User: What surface does this antibody Fv cover on its target, a DUF6894 domain-containing protein from Methylobacterium?

Target: MPRYYFDIDDGQFIADKEGLDLPGPADAREQTKLVLGELALHLLDERDFAQLSVEVRDSEGRRMKGTLVMMIENIT

Starting design: VH: EVQLVESGGGVVQPGRSLRLSCAASEFDDEWYYYHWVRQAPGKGLEWVALIFGYRDPTYYADSVKGRFTISRDNSKNTLYLQMNSLRAEDTAVYYCARGRGIYGLSSDGMGVWGQGTTVTVSS VL: EIVMTQSPAFMSATPGDKVNISCKASQDVLRFLNWYQQKPGEAAIFIIQEAHKRAPGISPRFSGSGYGTDFTLTINNIESEDAAYYFCLQESFRSYTFGGGTKVEIK

Modelled complex:
């Protein structure tokens, strides 16, 4: 199975050194959503705005990037 | 391989405080959940608290919320559990444990455990 | 808080038996249920991830199944070294809860 790496970018780049073996690109796409969700849940308790990206790479350099933006605004 | 070693257990009176430490051989990774789990004599496992390596959010079991504080110091490779207002029911062996979480909610489970440190709360 | 109920609380088995341990959640936990083995006086060992995935190095005699609220740990062809306590753990985002445990003895 190909190994995919999920690098975090939230204003700081944090490389994934271990990676995860997944059957293919469709699985990596779904996993990207789960990674974003897991990380984002830990941001919700701290602030009203967050921008979070996860960049996915494999041994062939194939890449996808998931970006999640959360914003809470007062409505007047 | 990462190893976890707990310390700081002892015998204390109810109402007193104690701080447990968990030394890790590796402790610089935003992808890991660090836990305290306890086991009262002759009883099952009880999850106590966690801290996540990404931005250090913390979560607690209802039984310890407001009394216990989990924290870590990356410069010392050490996880802490500050236990205040101790009660007889807090008597247990306390384990620290590590699980990887970046690939979903706790995708690797608690794969690494320490050997435990004993806390006895008695009058 | 999600309550996890294990059954039976204890059982005896003979080497070669197939053993099933049940774990039921008070709320839907999807696939986020792990299994742990603990021998007396030792720390626990992680054996099953996400209801069905064996942890690295775990014998194929161990399998898990279930989704939502009802989960089962199965030990096929049980051996004497499998005598232990077994715990399920639900892993929701802000709260983790162990089941009460199942003691398995081998005759």
């Amino acid at each position: 199975m190909p190994r995919y790496y999920f690098d975090i970018d939230d204003g700081q780049f944090i490389a994934d050194k271990e990676g995860l073996d997944l059957p293919g690109p469709a699985d990596a796409r779904e996993q990207t959503k789960l990674v974003l969700g897991e990380l984002a849940l830990h941001l919700l308790d701290e602030r009203d705005f967050a921008q979070l990206s996860v960049e996915v790479r494999d041994s062939e350099g194939r890449r996808m990037k998931g970006t999640l933006v959360m914003m809470i605004e007062n409505i007047t | 391989e990462v190893q976890l070693v707990e310390s700081g257990g002892g015998v204390v009176q109810p109402g007193r405080s104690l701080r447990l430490s968990c030394a890790a051989s590796e402790f610089d990774d935003e992808w890991y959940y660090y836990h305290w789990v306890r086991q009262a004599p002759g009883k099952g496992l009880e999850w106590v608290a966690l801290i996540f390596g990404y931005r250090d959010p913390t979560y607690y079991a209802d039984s310890v919320k407001g009394r216990f504080t989990i924290s870590r110091d990356n410069s010392k490779n050490t996880l802490y559990l500050q236990m205040n207002s101790l009660r007889a029911e807090d008597t247990a062996v306390y384990y620290c444990a590590r699980g990887r979480g970046i690939y979903g909610l706790s995708s690797d489970g608690m794969g690494v455990w320490g050997q435990g440190t004993t806390v006895t709360v008695s009058s | 808080e999600i309550v996890m109920t294990q059954s039976p609380a204890f059982m005896s088995a003979t080497p070669g038996d197939k053993v099933n341990i049940s774990c039921k959640a008070s709320q839907d936990v999807l696939r986020f249920l792990n299994w742990y083995q603990q021998k007396p006086g030792e720390a626990a060992i992680f054996i099953i991830q996400e209801a069905h995935k064996r942890a690295p190095g775990i014998s194929p005699r161990f399998s898990g199944s279930g989704y939502g609220t009802d989960f089962t740990l199965t030990i096929n062809n049980i051996e004497s070294e499998d005598a232990a306590y077994y715990f399920c753990l639900q892993e929701s985002f802000r709260s983790y809860t162990f089941g009460g445990g199942t003691k398995v003895e081998i005759k």

Model: It covers a helix running through target Q31, E38, L39 and H42, a neighbouring strand bearing F6 and I8, and acidic loop residues D10, D16 and E18. Numbering is sequential along each chain, with antibody positions marked heavy or light. All structures and outcomes here are computed predictions, with no binding measured.

User: Heavy W31, in CDR-H1, packs against target I8 and D16, while heavy I102, in CDR-H3, grazes I8, V35 and E38. What's the likely effect of heavy W31L/I102G?

Model: Likely a gain in binding, so this becomes the running best. Heavy L31 keeps the I8 contact, and heavy G102 makes a backbone hydrogen bond to target E38. Shedding bulk may let the loop approach the helix, though either change could be responsible.

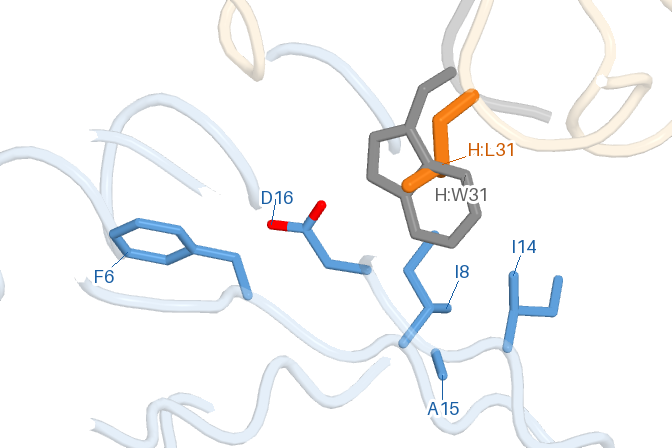
Heavy W31L near target I8 and D16, with the old side chain gray, the new one orange and target residues blue. Each close-up shows one of several predicted models, with close polar atoms joined by dashes; the text follows the consensus of the predictions, so the two can differ.

User: Heavy Y32 hydrogen-bonds to target E18, heavy R100 salt-bridges D16 and E18, and heavy Y103 rests on F6 and D16. Is heavy Y32R/R100Y/Y103V a stronger or weaker binder than the running best?

Model: A predicted weaker one, so it is dropped. The pose shifts: heavy R32 pairs with target E18 and heavy V103 meets F6 and V35, but heavy Y100 finds no lasting partner. Losing the arginine's charge pairs may outweigh those gains.

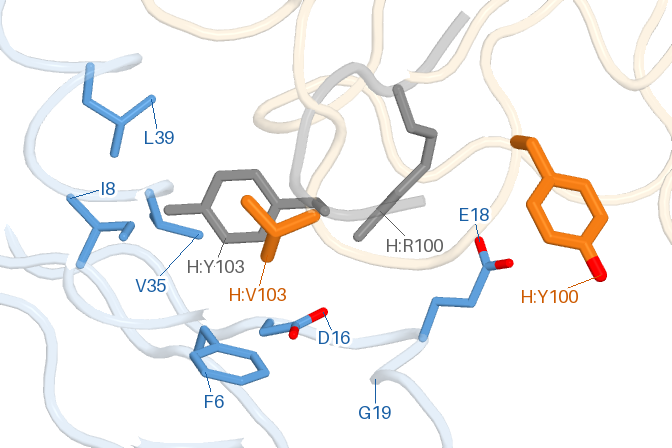
Heavy Y103V and R100Y near target F6, D16, E18 and V35.

User: Heavy R55, in CDR-H2, salt-bridges target D10 and E46 and lies against L43. Heavy G102 bonds to E38. Is binding lost with heavy R55K/G102R?

Model: Yes, predicted binding declines, and neither change stays. Heavy R102 keeps the backbone bond, but heavy K55 holds only target D10. Lysine may span the two acids less well than arginine's broad tip.

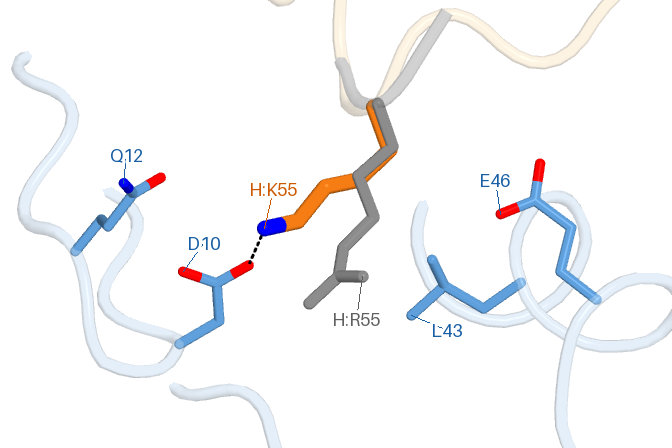
Heavy R55K near target D10, L43 and E46.

User: Heavy G101 just brushes target E38; heavy S106 and light F32 make no steady contact. Is binding diminished with heavy G101I/S106L plus light F32R?

Model: No, the model has it enhanced, and all three are carried forward. The pose shifts, with heavy I101 packing on target E38 and L39 and heavy D28 pairing with K17. Heavy L106 stays clear and light R32 only grazes L41, so new hydrophobic packing on the helix is the likeliest, though unisolated, cause.

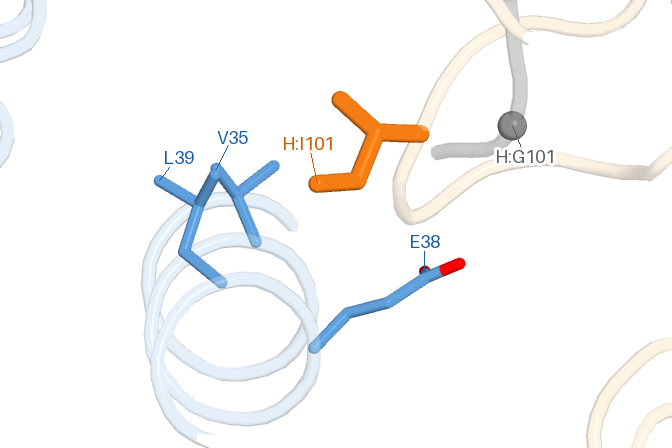
Heavy G101I near target V35, E38 and L39.

User: Heavy P57 skims target H42, and heavy Y103 now rests on L20. Would you expect heavy P57F/Y103V to destabilise the complex?

Model: No, the complex is likely stabilised, giving a new running best. Heavy F57 spreads over target H42, L43 and E46, heavy V103 keeps L20, and light R94 gains bonds to D45 and the L41 backbone. The ring plausibly covers surface that proline cannot reach. Y103V also features in the losing second trial, so a combination's outcome need not apply to each member.

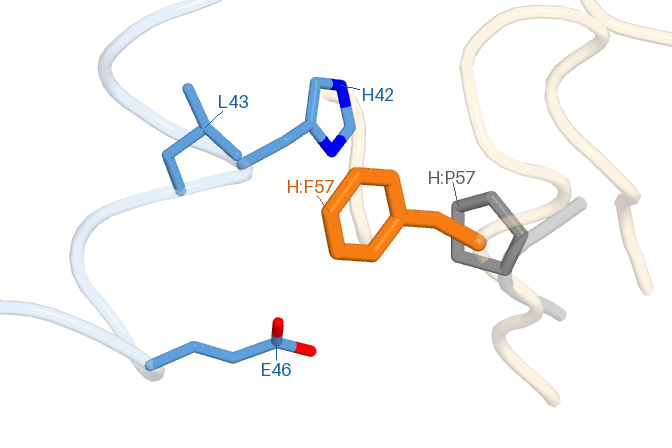
Heavy P57F near target H42, L43 and E46.

User: Heavy F52 packs on target L39 and H42. Heavy Y54 hydrogen-bonds to D10 and lies against I14, L39 and L43. Does heavy F52I/Y54F improve binding?

Model: No, it is a large predicted regression and is discarded. Heavy I52 loses target L39, while heavy F54 keeps its packing but lacks the hydroxyl that bonds to D10. Either loss could matter.

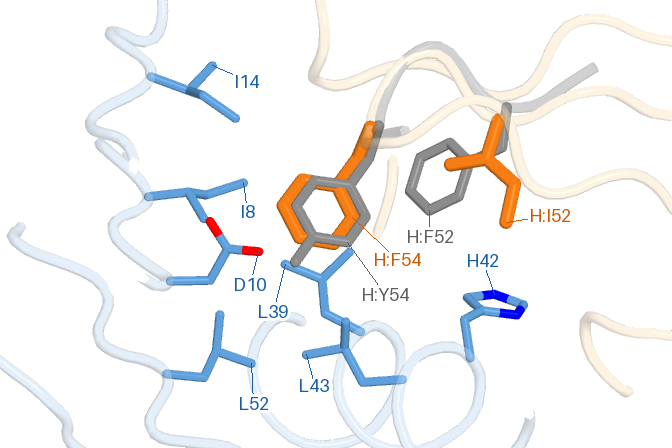
Heavy Y54F and F52I near target D10, L39, H42 and L43.

User: Heavy L31 now sits against target F6, I8 and D16, and heavy F57 covers H42, L43 and E46. What's the likely effect of heavy L31N/F57H?

Model: Likely a large loss in binding, so the running best stands. The model cannot place this variant reliably, leaving no contacts to interpret. Making two hydrophobic anchors more polar is a plausible cause.

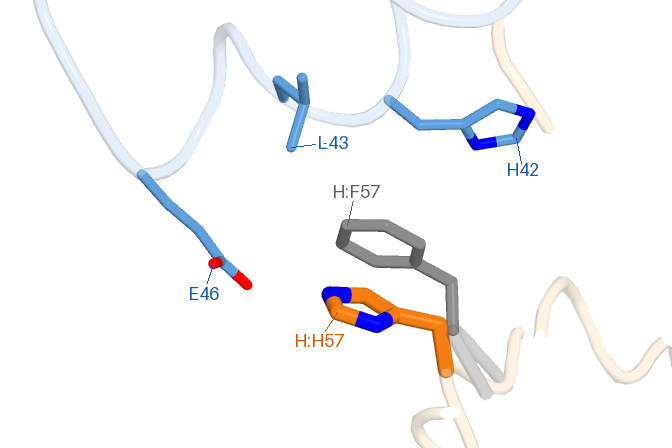
Heavy F57H, laid onto the earlier design's pose, near target H42, L43 and E46.

User: The heavy G102 backbone now bonds to target Q31 and E38, and light S92, in CDR-L3, grazes L41. Does heavy G102K plus light S92R bind more strongly or more weakly?

Model: Far more weakly in the prediction, so both are rejected. Heavy K102 loses both bonds and only brushes target Q31, while light R92 has no stable partner. A side chain may keep this backbone from nestling against the helix.

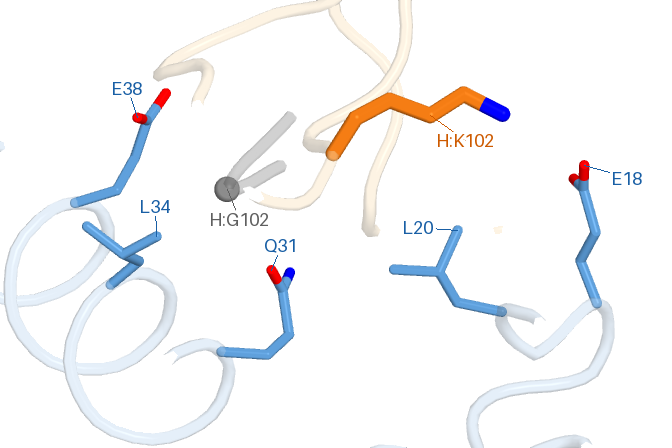
Heavy G102K near target Q31, L34 and E38.

User: Heavy R100 salt-bridges target D16, bonds to the G19 backbone and packs on G19 and L20. Heavy G102 holds Q31 and E38. Is binding lost with heavy R100P/G102Y?

Model: Yes, predicted binding declines steeply, and the pair is dropped. Heavy P100 keeps none of those contacts, and heavy Y102 trades its backbone bonds for packing on target L20. That seems poor compensation for losing CDR-H3's polar anchors.

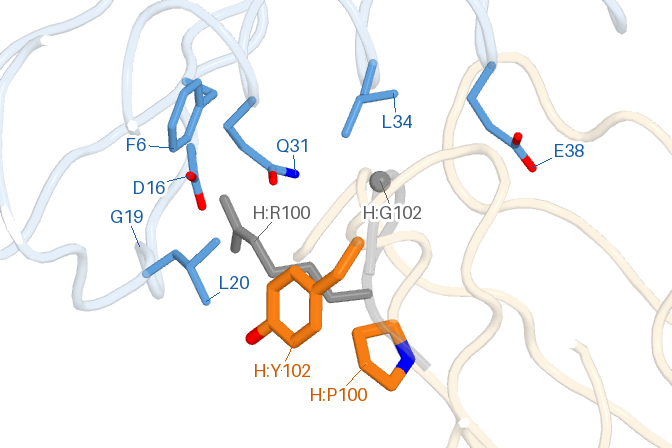
Heavy G102Y and R100P near target D16, L20, Q31 and E38.

User: Heavy R55 pairs with target D10 but sits near the like-charged R47, and light S92 skims L41. Is binding diminished with heavy R55V plus light S92L?

Model: Yes, diminished in the model, so neither is kept. Heavy V55 packs on target H42, and light L92 makes no lasting contact. The D10 salt bridge may be worth more than relief from R47.

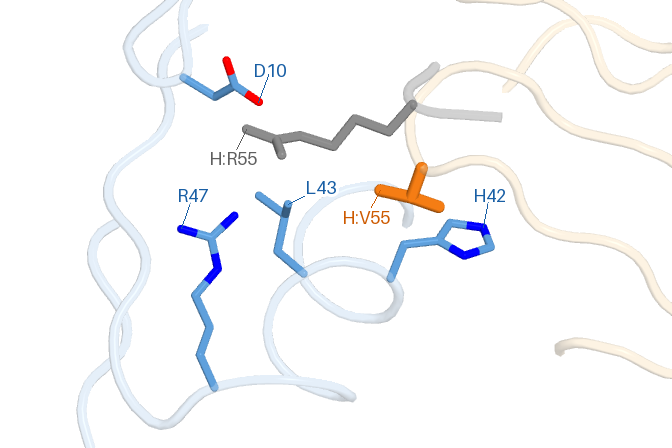
Heavy R55V near target D10, H42 and R47.

User: Heavy E30 touches target I14 and salt-bridges K17. Heavy I101 packs on V35, E38 and L39, with a backbone bond to Q31. Would you expect heavy E30Y/I101H to destabilise the complex?

Model: Yes, it is likely much destabilised, and the running best remains. The pose shifts. Heavy Y30 bonds to the target F6 backbone and covers I8, I14 and D16, but heavy L31 loses I8 and heavy H101 only grazes E38. The tyrosine may crowd its neighbour, while histidine seems ill suited to the helix's hydrophobic face.

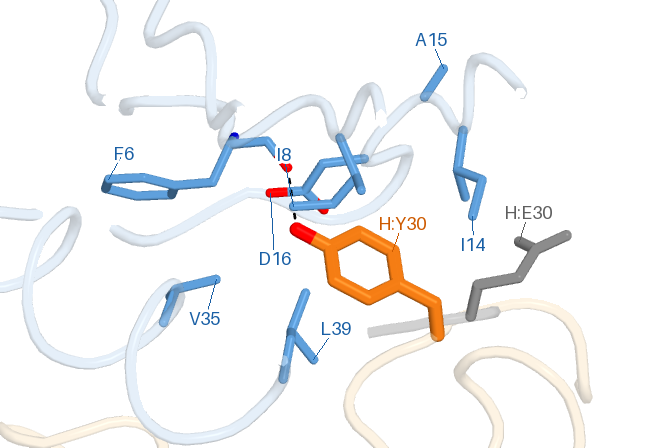
Heavy E30Y near target F6, I8, I14 and D16.

User: Heavy L31 contacts target F6, I8 and D16, and heavy G102 bonds to Q31 and E38. Is heavy L31I/G102N an improvement?

Model: No, a large regression is predicted, and it is set aside. Heavy I31 scarcely reaches target I8, and heavy N102 keeps only the E38 bond. Both sites may be sensitive to shape, since even leucine's isomer loses packing.

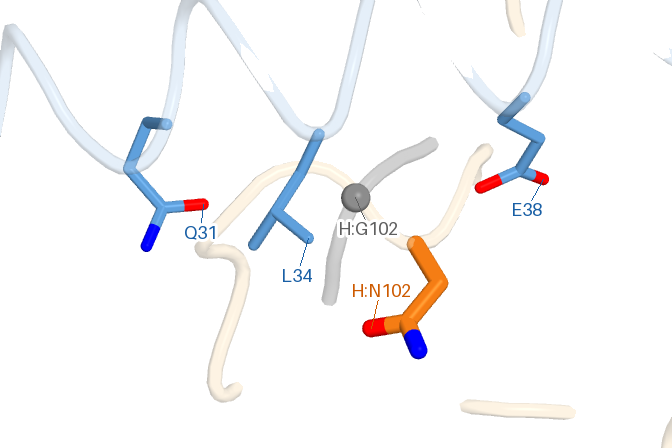
Heavy G102N near target Q31, L34 and E38.

User: Heavy Y54 bonds to target D10 amid I14, L39 and L43, and heavy F57 lies across H42, L43 and E46. What's the likely effect of heavy Y54S/F57R?

Model: Likely a loss in binding, so neither is retained. Heavy S54 merely brushes target Q12. Heavy R57 packs on H42 and bonds to its backbone, but leaves L43 and E46. Lost aromatic packing probably contributes, though the contacts don't explain why this costs less than heavy F52I/Y54F.

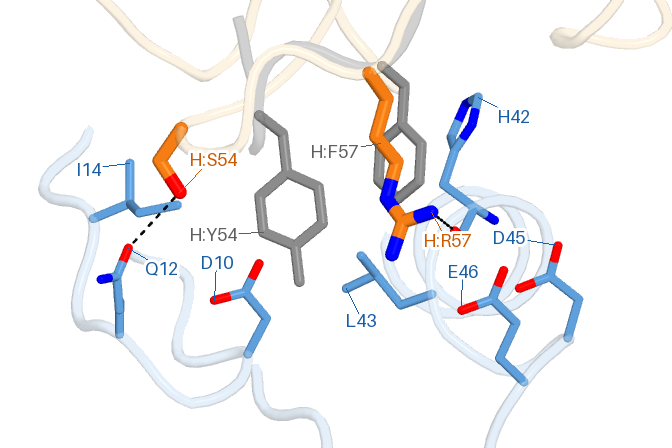
Heavy F57R and Y54S near target D10, Q12, H42 and L43.

User: Heavy E26 sits near the like-charged target E18, and heavy L31 packs on F6, I8 and D16. Is heavy E26Y/L31I a stronger or weaker binder?

Model: A weaker one, by prediction, and it is dropped. Heavy Y26 packs on and hydrogen-bonds to target E18, which looks helpful, but heavy I31 again misses F6. Isoleucine branches closer to the backbone, which may shorten its reach.

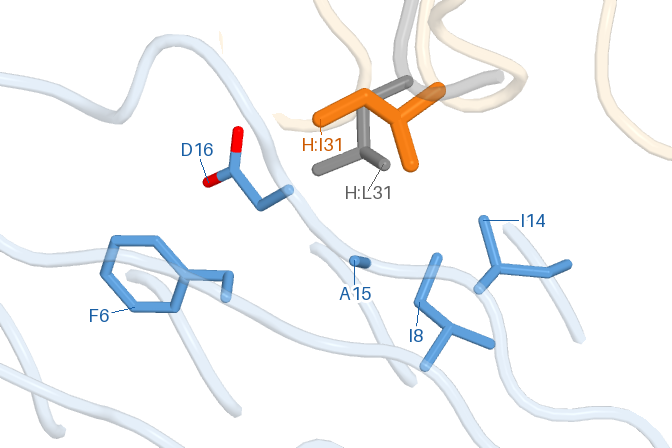
Heavy L31I near target F6, I8 and D16.

User: Heavy D29 lies close to the acidic target D16 and E18, and heavy L31 covers F6, I8 and D16. Is binding lost with heavy D29E/L31D?

Model: Yes, predicted binding falls sharply, so the running best holds. Heavy E29 just grazes target K17, while heavy D31 gives up the packing and puts negative charge beside D16 and E18. Repulsion probably compounds the lost hydrophobic contact.

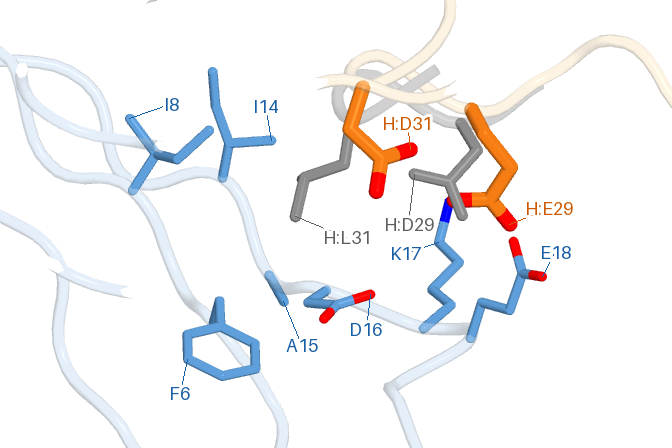
Heavy L31D and D29E near target I8, D16, K17 and E18.

User: Heavy F52 packs on target L39 and H42, heavy F57 on H42, L43 and E46, and heavy G102 bonds to Q31 and E38. Is binding diminished with heavy F52L/F57I/G102S?

Model: Yes, greatly diminished in the model, and all three are discarded. Heavy S102 keeps both backbone bonds, but heavy L52 and I57 touch only target H42. The smaller side chains seem unable to match the rings' coverage, though serine may also carry a cost.

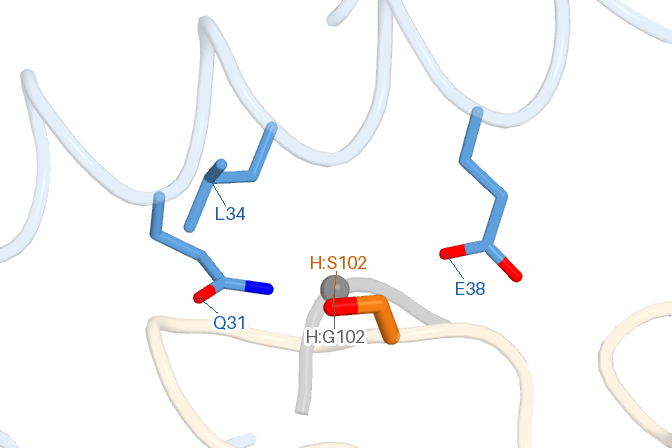
Heavy G102S near target Q31, L34 and E38.

User: Light K53, in CDR-L2, skims target E30, and light F93, in CDR-L3, packs on E38 and L41. Would you expect light K53Q/F93Y to destabilise the complex?

Model: No, stability likely stays about the same, and the running best is unchanged. Light Q53 has no steady contact. Light Y93 keeps the packing and adds target H42, while light R94 stops packing on L41. Either ring seems to fit here.

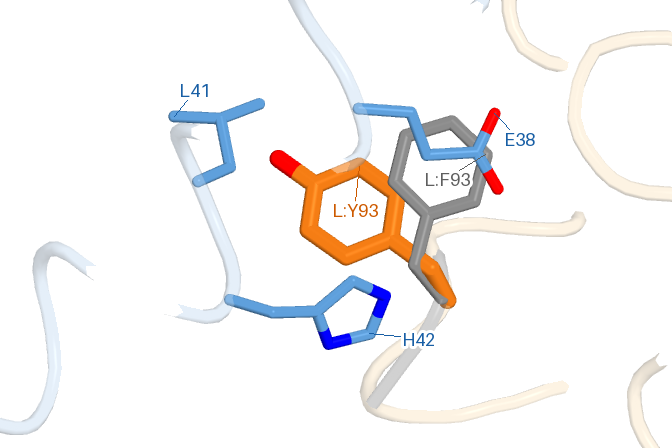
Light F93Y near target E38, L41 and H42.

User: Which design comes out best overall?

Model: The one from the fifth trial, predicted to bind far better than the start, with a confidently modelled interface. It carries heavy W31L/P57F/G101I/I102G/Y103V/S106L and light F32R.

Final design: VH: EVQLVESGGGVVQPGRSLRLSCAASEFDDELYYYHWVRQAPGKGLEWVALIFGYRDFTYYADSVKGRFTISRDNSKNTLYLQMNSLRAEDTAVYYCARGRIGVGLLSDGMGVWGQGTTVTVSS VL: EIVMTQSPAFMSATPGDKVNISCKASQDVLRRLNWYQQKPGEAAIFIIQEAHKRAPGISPRFSGSGYGTDFTLTINNIESEDAAYYFCLQESFRSYTFGGGTKVEIK

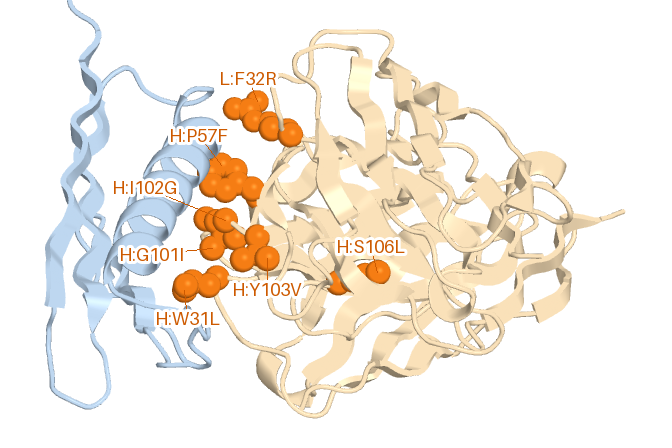
The whole final complex, target pale blue and binder pale orange, with side chains that differ from the start as orange spheres.

User: What does this target want from a binder?

Model: The predictions favor hydrophobic packing bordered by polar anchors, although no trial isolates a single change. Along the helix, they favor aromatic rings at heavy 52, 54 and 57, covering target L39, H42 and L43, with tyrosine at 54 to bond to D10. Heavy 101 suits isoleucine against V35, E38 and L39, and heavy 102 suits glycine, its backbone bonded to Q31 and E38. On the strand, leucine at heavy 31 covers F6 and I8.

Around these, the models favor arginines at heavy 55 and 100 for target D10 and D16. Heavy Y33 and Y59 and light R94 add polar contacts but are never varied, and light 93 appears to accept phenylalanine or tyrosine.

The predictions argue against side chains at heavy 102, polar or beta-branched residues at heavy 31, replacing the CDR-H2 rings, and giving up the arginines that face the target's acidic loops.